# A minibinder against the edge strand of LptC

The binder covers a surface of Methylococcus LptC made mostly of one long β-strand and the side chains beside it. LptC is a periplasmic protein of the lipopolysaccharide export transporter.

Target sequence: MALGSTWYAQRIKPKEDGEASAEQGTVDYFSINIRRTSLDESGKARNLLVAPVLTHYIDDDRTDLKAPVYTMFSKEDNPPWVVSSEHGTLRPDGTIALEGAVLIQREADRNGRAIRVMTSNAVVDPKRDYAETADHVEVVSDPDFLSGNGAQVHFGDQLKITILSNVRRKHDVR

Starting binder, 81 residues: MKFILQESDVRDIILKALPIVKEELKKMPEGEERPLTIPVPVDGEEVEVNIKMRREPDKLRVLMELRGPNFLSESIFILPL

Predicted starting complex, target first:
């Protein structure tokens, strides 16, 4: 997977409208257009975290993200898993608390159908390629639909989703 | 490989770089852009902090890249004067 020249355009300076909460609290630093890439042993990107705004608050050592997008690249030729939300918090243990609406998705390719998981308030653990939520979850992989309350998601070449309760399934074939 | 740059490490790197950036700011007229490279040790590894800073009328705009053996972080800092 190439990370080449398209990355440069994402580093152009936004206007001075980086909306940090600087006037509200004890911010010790504020940054915009963050891109954090972890690499595998061969030097290829393994994970990518992108957000337009990052704010760090000194009082509770909290690192907040606006509109974070977390991408997990496959070692094979599968499309990446992409996780996004309205807000996020980077926790000291390396997990990412995603807040508000959360979308987990992978595009279709020759190996499988597109998958979209819609939920809210999820926690992602990059070390385990894992996410969980206690909220309502809807999983769409046309023509299949699955919903329920709470989910545990293991990312990988095959996605494993466990819906915790109130499971409802639909197969929309005409 | 287990070199993982934690958020607290990123914070610590930024706090180590800030005095150096502020010292360079004293030498910069408005509108000037200046590069700076700071090596920072973290847990026996060296993180290379590459900085491009520009003095604006009411703020300092800093493009910062943290480069380690299996890690790359890029962002723009907006610092008040």
């Amino acid at each position: 997977m190439a990370l080449g020249s398209t990355w440069y355009a994402q580093r152009i300076k936004p206007k001075e409208d980086g909306e940090a909460s600087a006037e509200q609290g004890t911010v010790d630093y504020f940054s915009i257009n963050i891109r954090r890439t972890s690499l595998d042993e061969s030097g290829k990107a393994r994970n990518l975290l992108v957000a337009p705004v990052l704010t760090h608050y000194i009082d509770d050592d909290r690192t907040d993200l606006k509109a974070p997008v977390y991408t997990m690249f496959s070692k094979e030729d599968n499309p990446p898993w992409v996780v996004s939300s309205e807000h996020g918090t980077l926790r000291p243990d390396g997990t990412i608390a995603l807040e508000g609406a959360v979308l987990i998705q992978r595009e279709a390719d020759r190996n499988g159908r597109a998958i979209r998981v819609m939920t809210s308030n999820a926690v992602v653990d990059p070390k385990r390629d894992y996410a969980e939520t206690a909220d309502h979850v809807e999983v769409v992989s046309d023509p299949d639909f699955l919903s329920g309350n709470g989910a545990q998601v293991h990312f990988g070449d095959q996605l494993k989703i466990t819906i915790l309760s109130n499971v409802r399934r639909k197969h929309d074939v005409r | 490989m287990k070199f993982i740059l934690q958020e607290s490490d990123v914070r610590d790197i930024i706090l180590k770089a800030l005095p150096i950036v502020k010292e360079e700011l004293k030498k910069m007229p408005e509108g000037e852009e200046r590069p700076l490279t700071i090596p920072v040790p973290v847990d026996g590894e060296e993180v290379e902090v590459n900085i491009k800073m520009r003095r604006e009328p009411d703020k300092l705009r800093v493009l910062m890249e943290l480069r380690g053996p299996n890690f790359l972080s890029e962002s723009i800092f907006i610092l008040p004067l």

All structures and outcomes here are computed predictions, and none comes from an assay.

The binder's fourth strand pairs with the target's strand from Ile32 to Leu39, while its first helix rests against target Tyr29, His56, Asp61 and Leu90. Each round mutates the parent, meaning the best design so far, and is judged against it.

## The helix and the paired strands

Round 1 combines E7L and N70L. Binder Glu7 forms a salt bridge with target Arg36 and packs against Leu90, while binder Asn70 makes a backbone hydrogen bond with target Leu39. Predicted binding is much weaker, and no reliable pose emerges. Leucine cannot form the salt bridge, which may explain the loss.

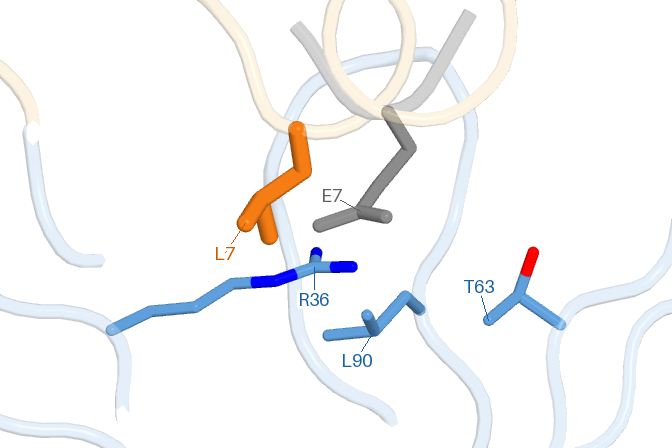
E7L is overlaid on the parent's pose near target Arg36 and Leu90, with the old side chain gray, the new one orange and target residues blue. Each close-up shows one of several predicted models, with close polar atoms joined by dashes; the text follows the consensus of the predictions, so the two can differ.

Round 2 makes K59V and R61D in the binder's third strand, where neither residue has a lasting target contact. The calculation strongly disfavors the pair and cannot place the binder with confidence. The contacts offer no explanation.

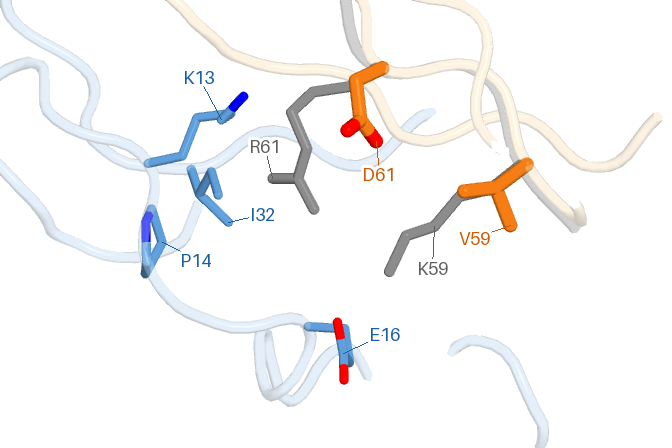
K59V and R61D are overlaid on the parent's pose with target Lys13, Glu16 and Ile32.

In round 3, V10E replaces a helix residue that grazes target Arg36, and I76D replaces a strand residue that pairs with and packs against target Ile32. These mutations are predicted to weaken binding greatly, leaving the pose uncertain. Aspartate favors strands poorly and may loosen the pairing.

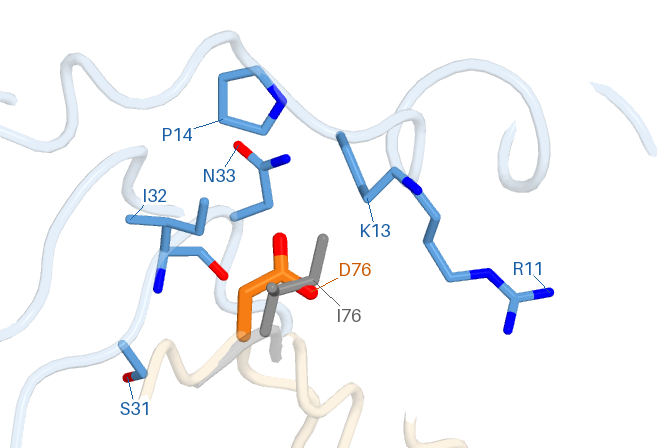
I76D is overlaid on the parent's pose beside target Ser31, Ile32 and Asn33.

Round 4 pairs V10A, again at the edge of target Arg36, with E74D, where the binder's backbone hydrogen-bonds to target Arg35. The change is computed to be highly unfavorable, with no dependable pose. Aspartate keeps the charge, so its shorter reach, its poor fit to a strand or the smaller Ala10 may be responsible.

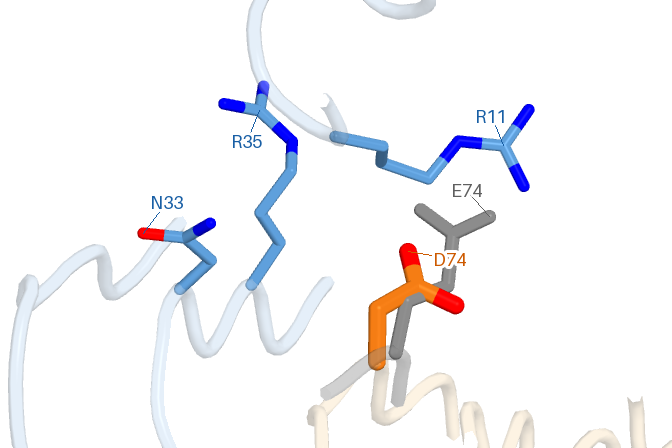
E74D is overlaid on the parent's pose near target Asn33 and Arg35.

## The loop at position 70 and the contacts beyond it

Round 5 introduces I38L, at a binder position with no consistent target contact, and N70Y, at the backbone bond to target Leu39. Predicted binding is stronger, and this design becomes the parent. Tyr70 keeps the bond and adds packing against target Glu41. The ring plausibly extends the interface, although Leu38 could help indirectly.

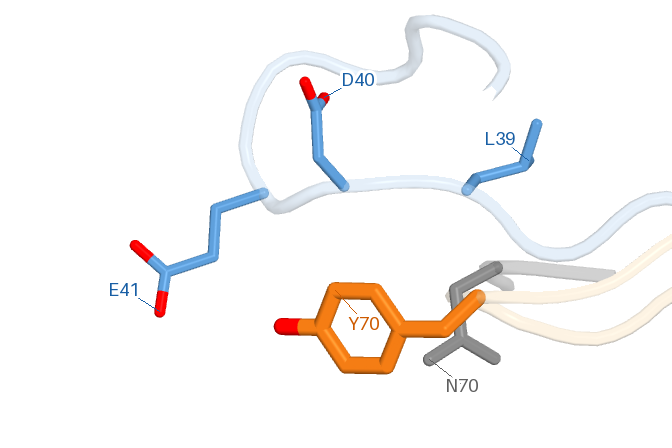
N70Y is shown beside target Leu39, Asp40 and Glu41.

Round 6 tries E7N and E74G, at the binder's salt bridge to target Arg36 and its backbone bond to target Arg35. The pair is heavily disfavored by the calculation, and the pose is unresolved. Asparagine lacks the charge, and glycine probably makes the strand too flexible.

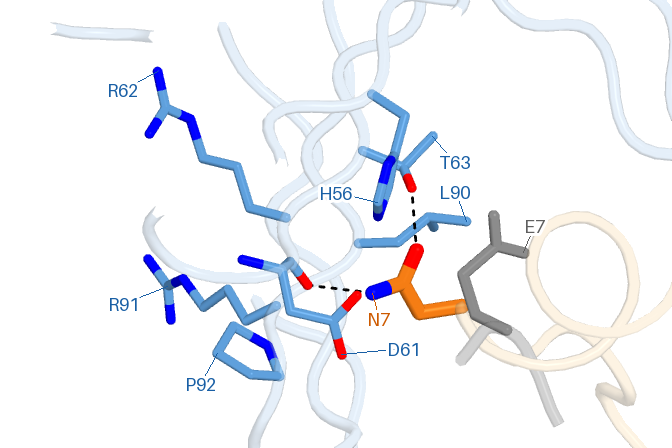
E7N is shown with target His56, Asp61, Leu90 and Pro92.

Round 7 makes R11Y and Y70H. Binder Arg11 packs against target Tyr29, His56 and Asp61 and forms a salt bridge with the last, while Tyr70 touches target Leu39 and Glu41. Predicted binding is far weaker, without a trustworthy pose. Losing the positive partner for Asp61 is one likely cause.

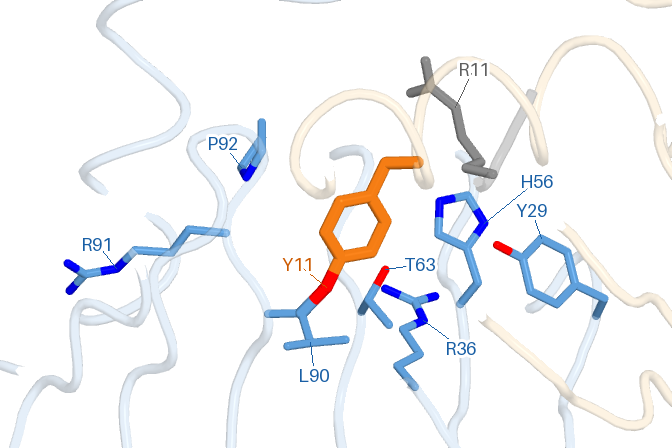
R11Y is shown with target Tyr29, Arg36 and His56.

Round 8 applies Y70R and E74L to the binder residues facing target Leu39 and Glu41, and Arg35, respectively. This is predicted to weaken binding sharply. Both backbone bonds survive, and Arg70 still packs against Glu41, so the contacts leave the result unexplained. Removing an acid beside Arg35 may matter.

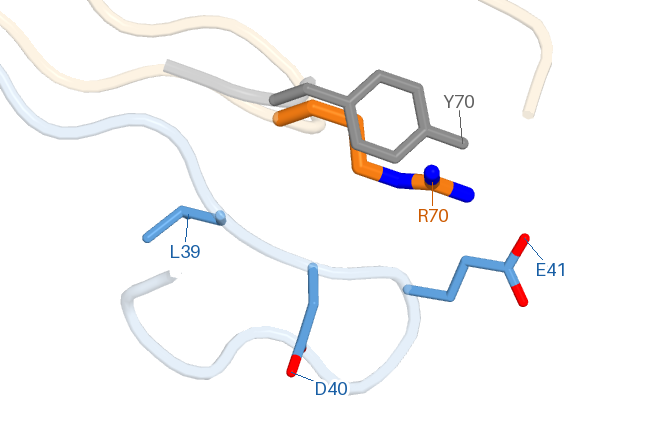
Y70R is shown beside target Leu39, Asp40 and Glu41.

Round 9 combines Y70G, removing the ring against target Glu41, with I76R, opposite target Ile32. The calculation disfavors the pair. Arg76 keeps the Ile32 contacts and adds hydrogen bonds to target Ser31 and Asn33, but the pose shifts. Binder Gly70 no longer reaches Glu41, Ser75 leaves target Ile34, and Phe77 leaves target Tyr29. The lost packing seems to outweigh the new bonds.

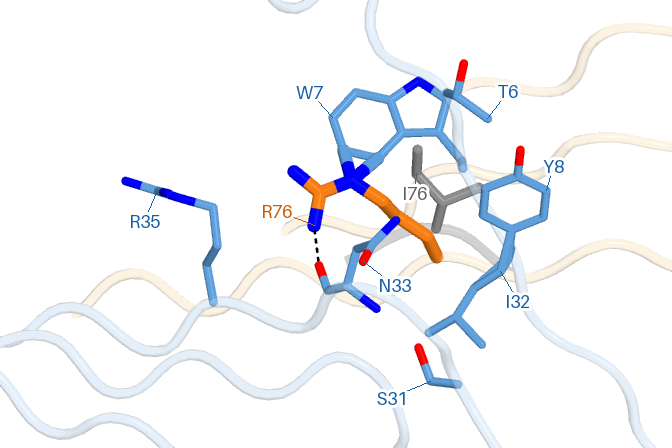
I76R is shown with target Ser31, Ile32 and Asn33.

## Around target Arg36 and Asp61

Round 10 makes E7T and S73L, changing both the binder's salt bridge and its hydrogen bond to target Arg36. The result is computed to be very unfavorable, and no convincing pose is found. Stripping two polar partners from one arginine is probably costly.

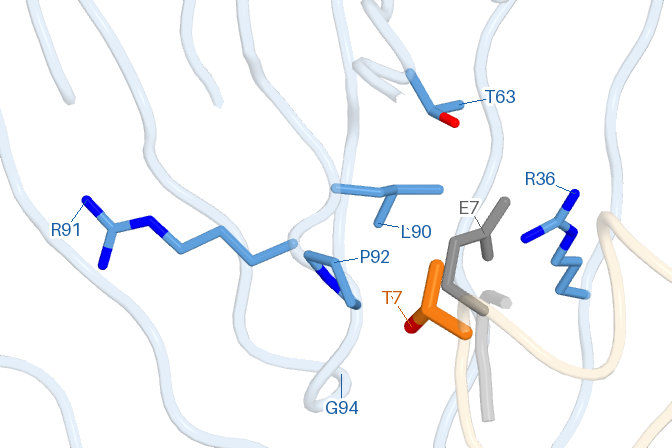
E7T is overlaid on the parent's pose near target Arg36, Leu90 and Pro92.

Round 11 brings V10A, L18Y and L72M. Binder Val10 brushes target Arg36, Leu18 packs against target Tyr29, and Leu72 pairs with target Thr37. Predicted binding is much weaker. Met72 adds packing against target Thr37 and Leu39, but the binder shifts, and Tyr18 meets target Trp7 instead. Binder Arg11 loses target Asp61 and Leu15 loses target Tyr29, suggesting that the helix is unseated.

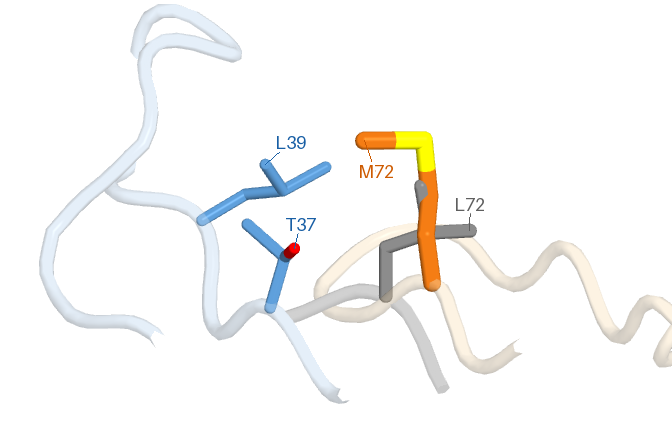
L72M is shown against target Thr37 and Leu39.

Round 12 tests R11K at the salt bridge to target Asp61, F71M where the binder skims target Thr37 to Leu39, and E74K opposite target Arg35. The set is strongly disfavored by the calculation. In a shifted pose, Met71 touches target Arg36, and Lys11 keeps the salt bridge but packs only against target His56. Lys74 keeps its backbone bond, though it may be repelled by Arg35.

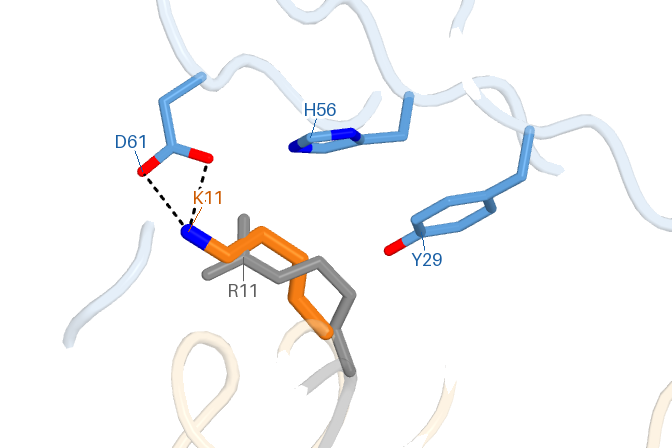
R11K is shown with target Tyr29, His56 and Asp61.

## The fourth strand and the binder's N-terminal region

Round 13 changes three strand residues with S73E, S75H and I76K. The originals contact target Arg36, Ile34 and Ile32, respectively. Together the mutations are predicted to strengthen binding, and all carry forward. Glu73 forms a salt bridge with Arg36, His75 keeps Ile34 and adds a hydrogen bond and packing with target Ser31, and Lys76 preserves the Ile32 contacts. A second acid at Arg36 and fuller coverage of the strand may both contribute.

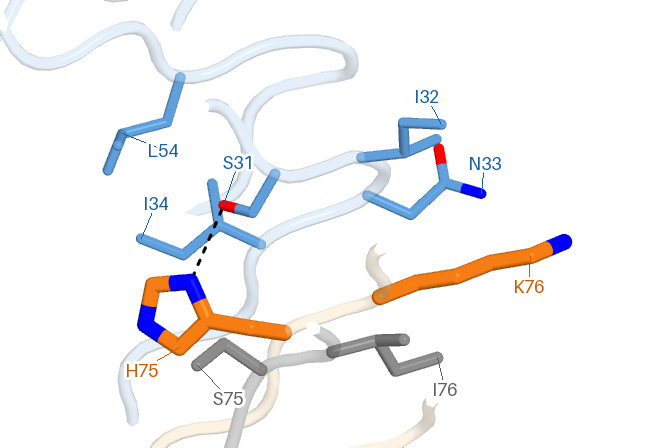
S75H and I76K are shown along target Ser31 to Ile34.

Round 14 pairs I4E, in a binder loop with no stable target contact, with K76Q, opposite target Ile32. The calculation favors the pair, giving a new parent. Glu4 forms a salt bridge with target Lys127, and Gln76 holds the Ile32 contacts. Binder Glu74 also gains a salt bridge with target Arg35, while Lys2 loses a hydrogen bond to target Leu39 and Leu79 leaves target Trp7. Better charge matching is a plausible reason for the gain.

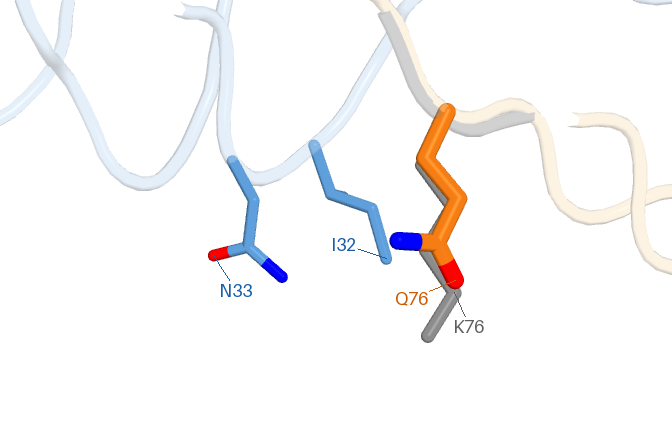
K76Q is shown beside target Ile32 and Asn33.

Round 15 makes E7F, L72Y and P80I. Binder Glu7 contacts target Arg36, Leu90 and Pro92, Leu72 pairs with target Thr37, and Pro80 has no regular contact. Predicted binding is far weaker. Phe7 packs against target Arg36, Leu90 and Gly94, and Tyr72 against Thr37, but the pose moves. Binder Arg11 loses packing with target Asp61, and Leu15 leaves target Asp28 and Tyr29. Aromatic packing apparently cannot replace the Glu7 salt bridge and the helix's original seating.

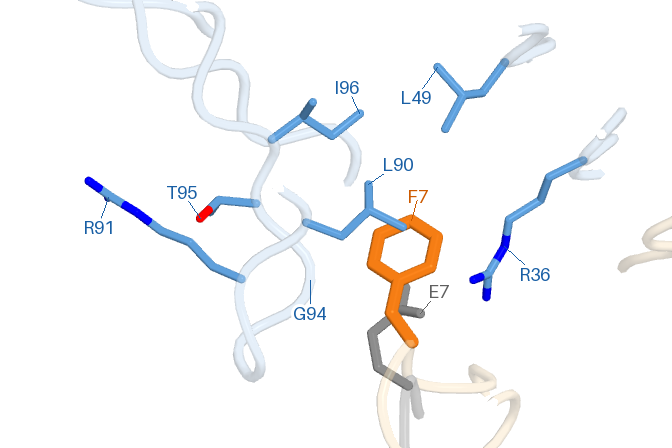
E7F is shown with target Arg36, Leu90 and Gly94.

## The whole interface

The best design comes from round 14 and carries I4E, I38L, N70Y, S73E, S75H and I76Q. Its predicted binding is much stronger than that of the start, and its interface is modelled with confidence.

Final binder: MKFELQESDVRDIILKALPIVKEELKKMPEGEERPLTLPVPVDGEEVEVNIKMRREPDKLRVLMELRGPYFLEEHQFILPL

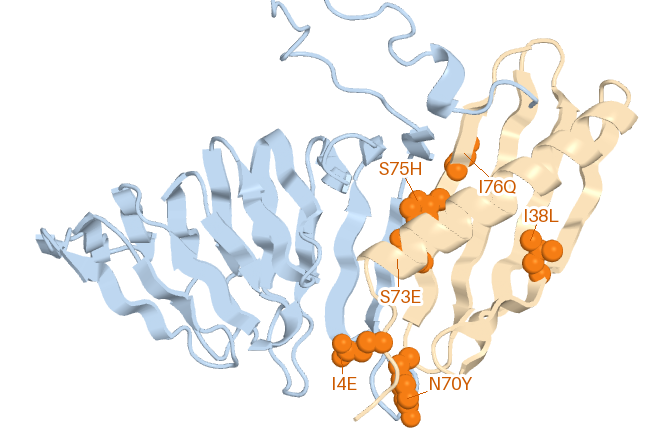
The final complex shows the target in pale blue, the binder in pale orange and side chains that differ from the start as orange spheres.

The predictions favor a binder that pairs with the target's strand through positions 70, 72, 74 and 76 and matches the surrounding charges. That means glutamates at 7 and 73 for target Arg36, at 74 for Arg35 and at 4 for Lys127, with arginine at 11 for target Asp61. They also favor tyrosine at 70 against target Glu41, histidine at 75 against target Ser31 and Ile34, and the nonpolar Ile14, Leu15 and Phe77 around target Tyr29. Position 76 accepts isoleucine, lysine or glutamine.

The calculations argue against replacing binder Glu7, Arg11 or Glu74, putting aspartate or glycine in the paired strand, or gaining local contacts at the cost of moving the helix. Every round changes several residues, so these preferences remain inferences from combinations.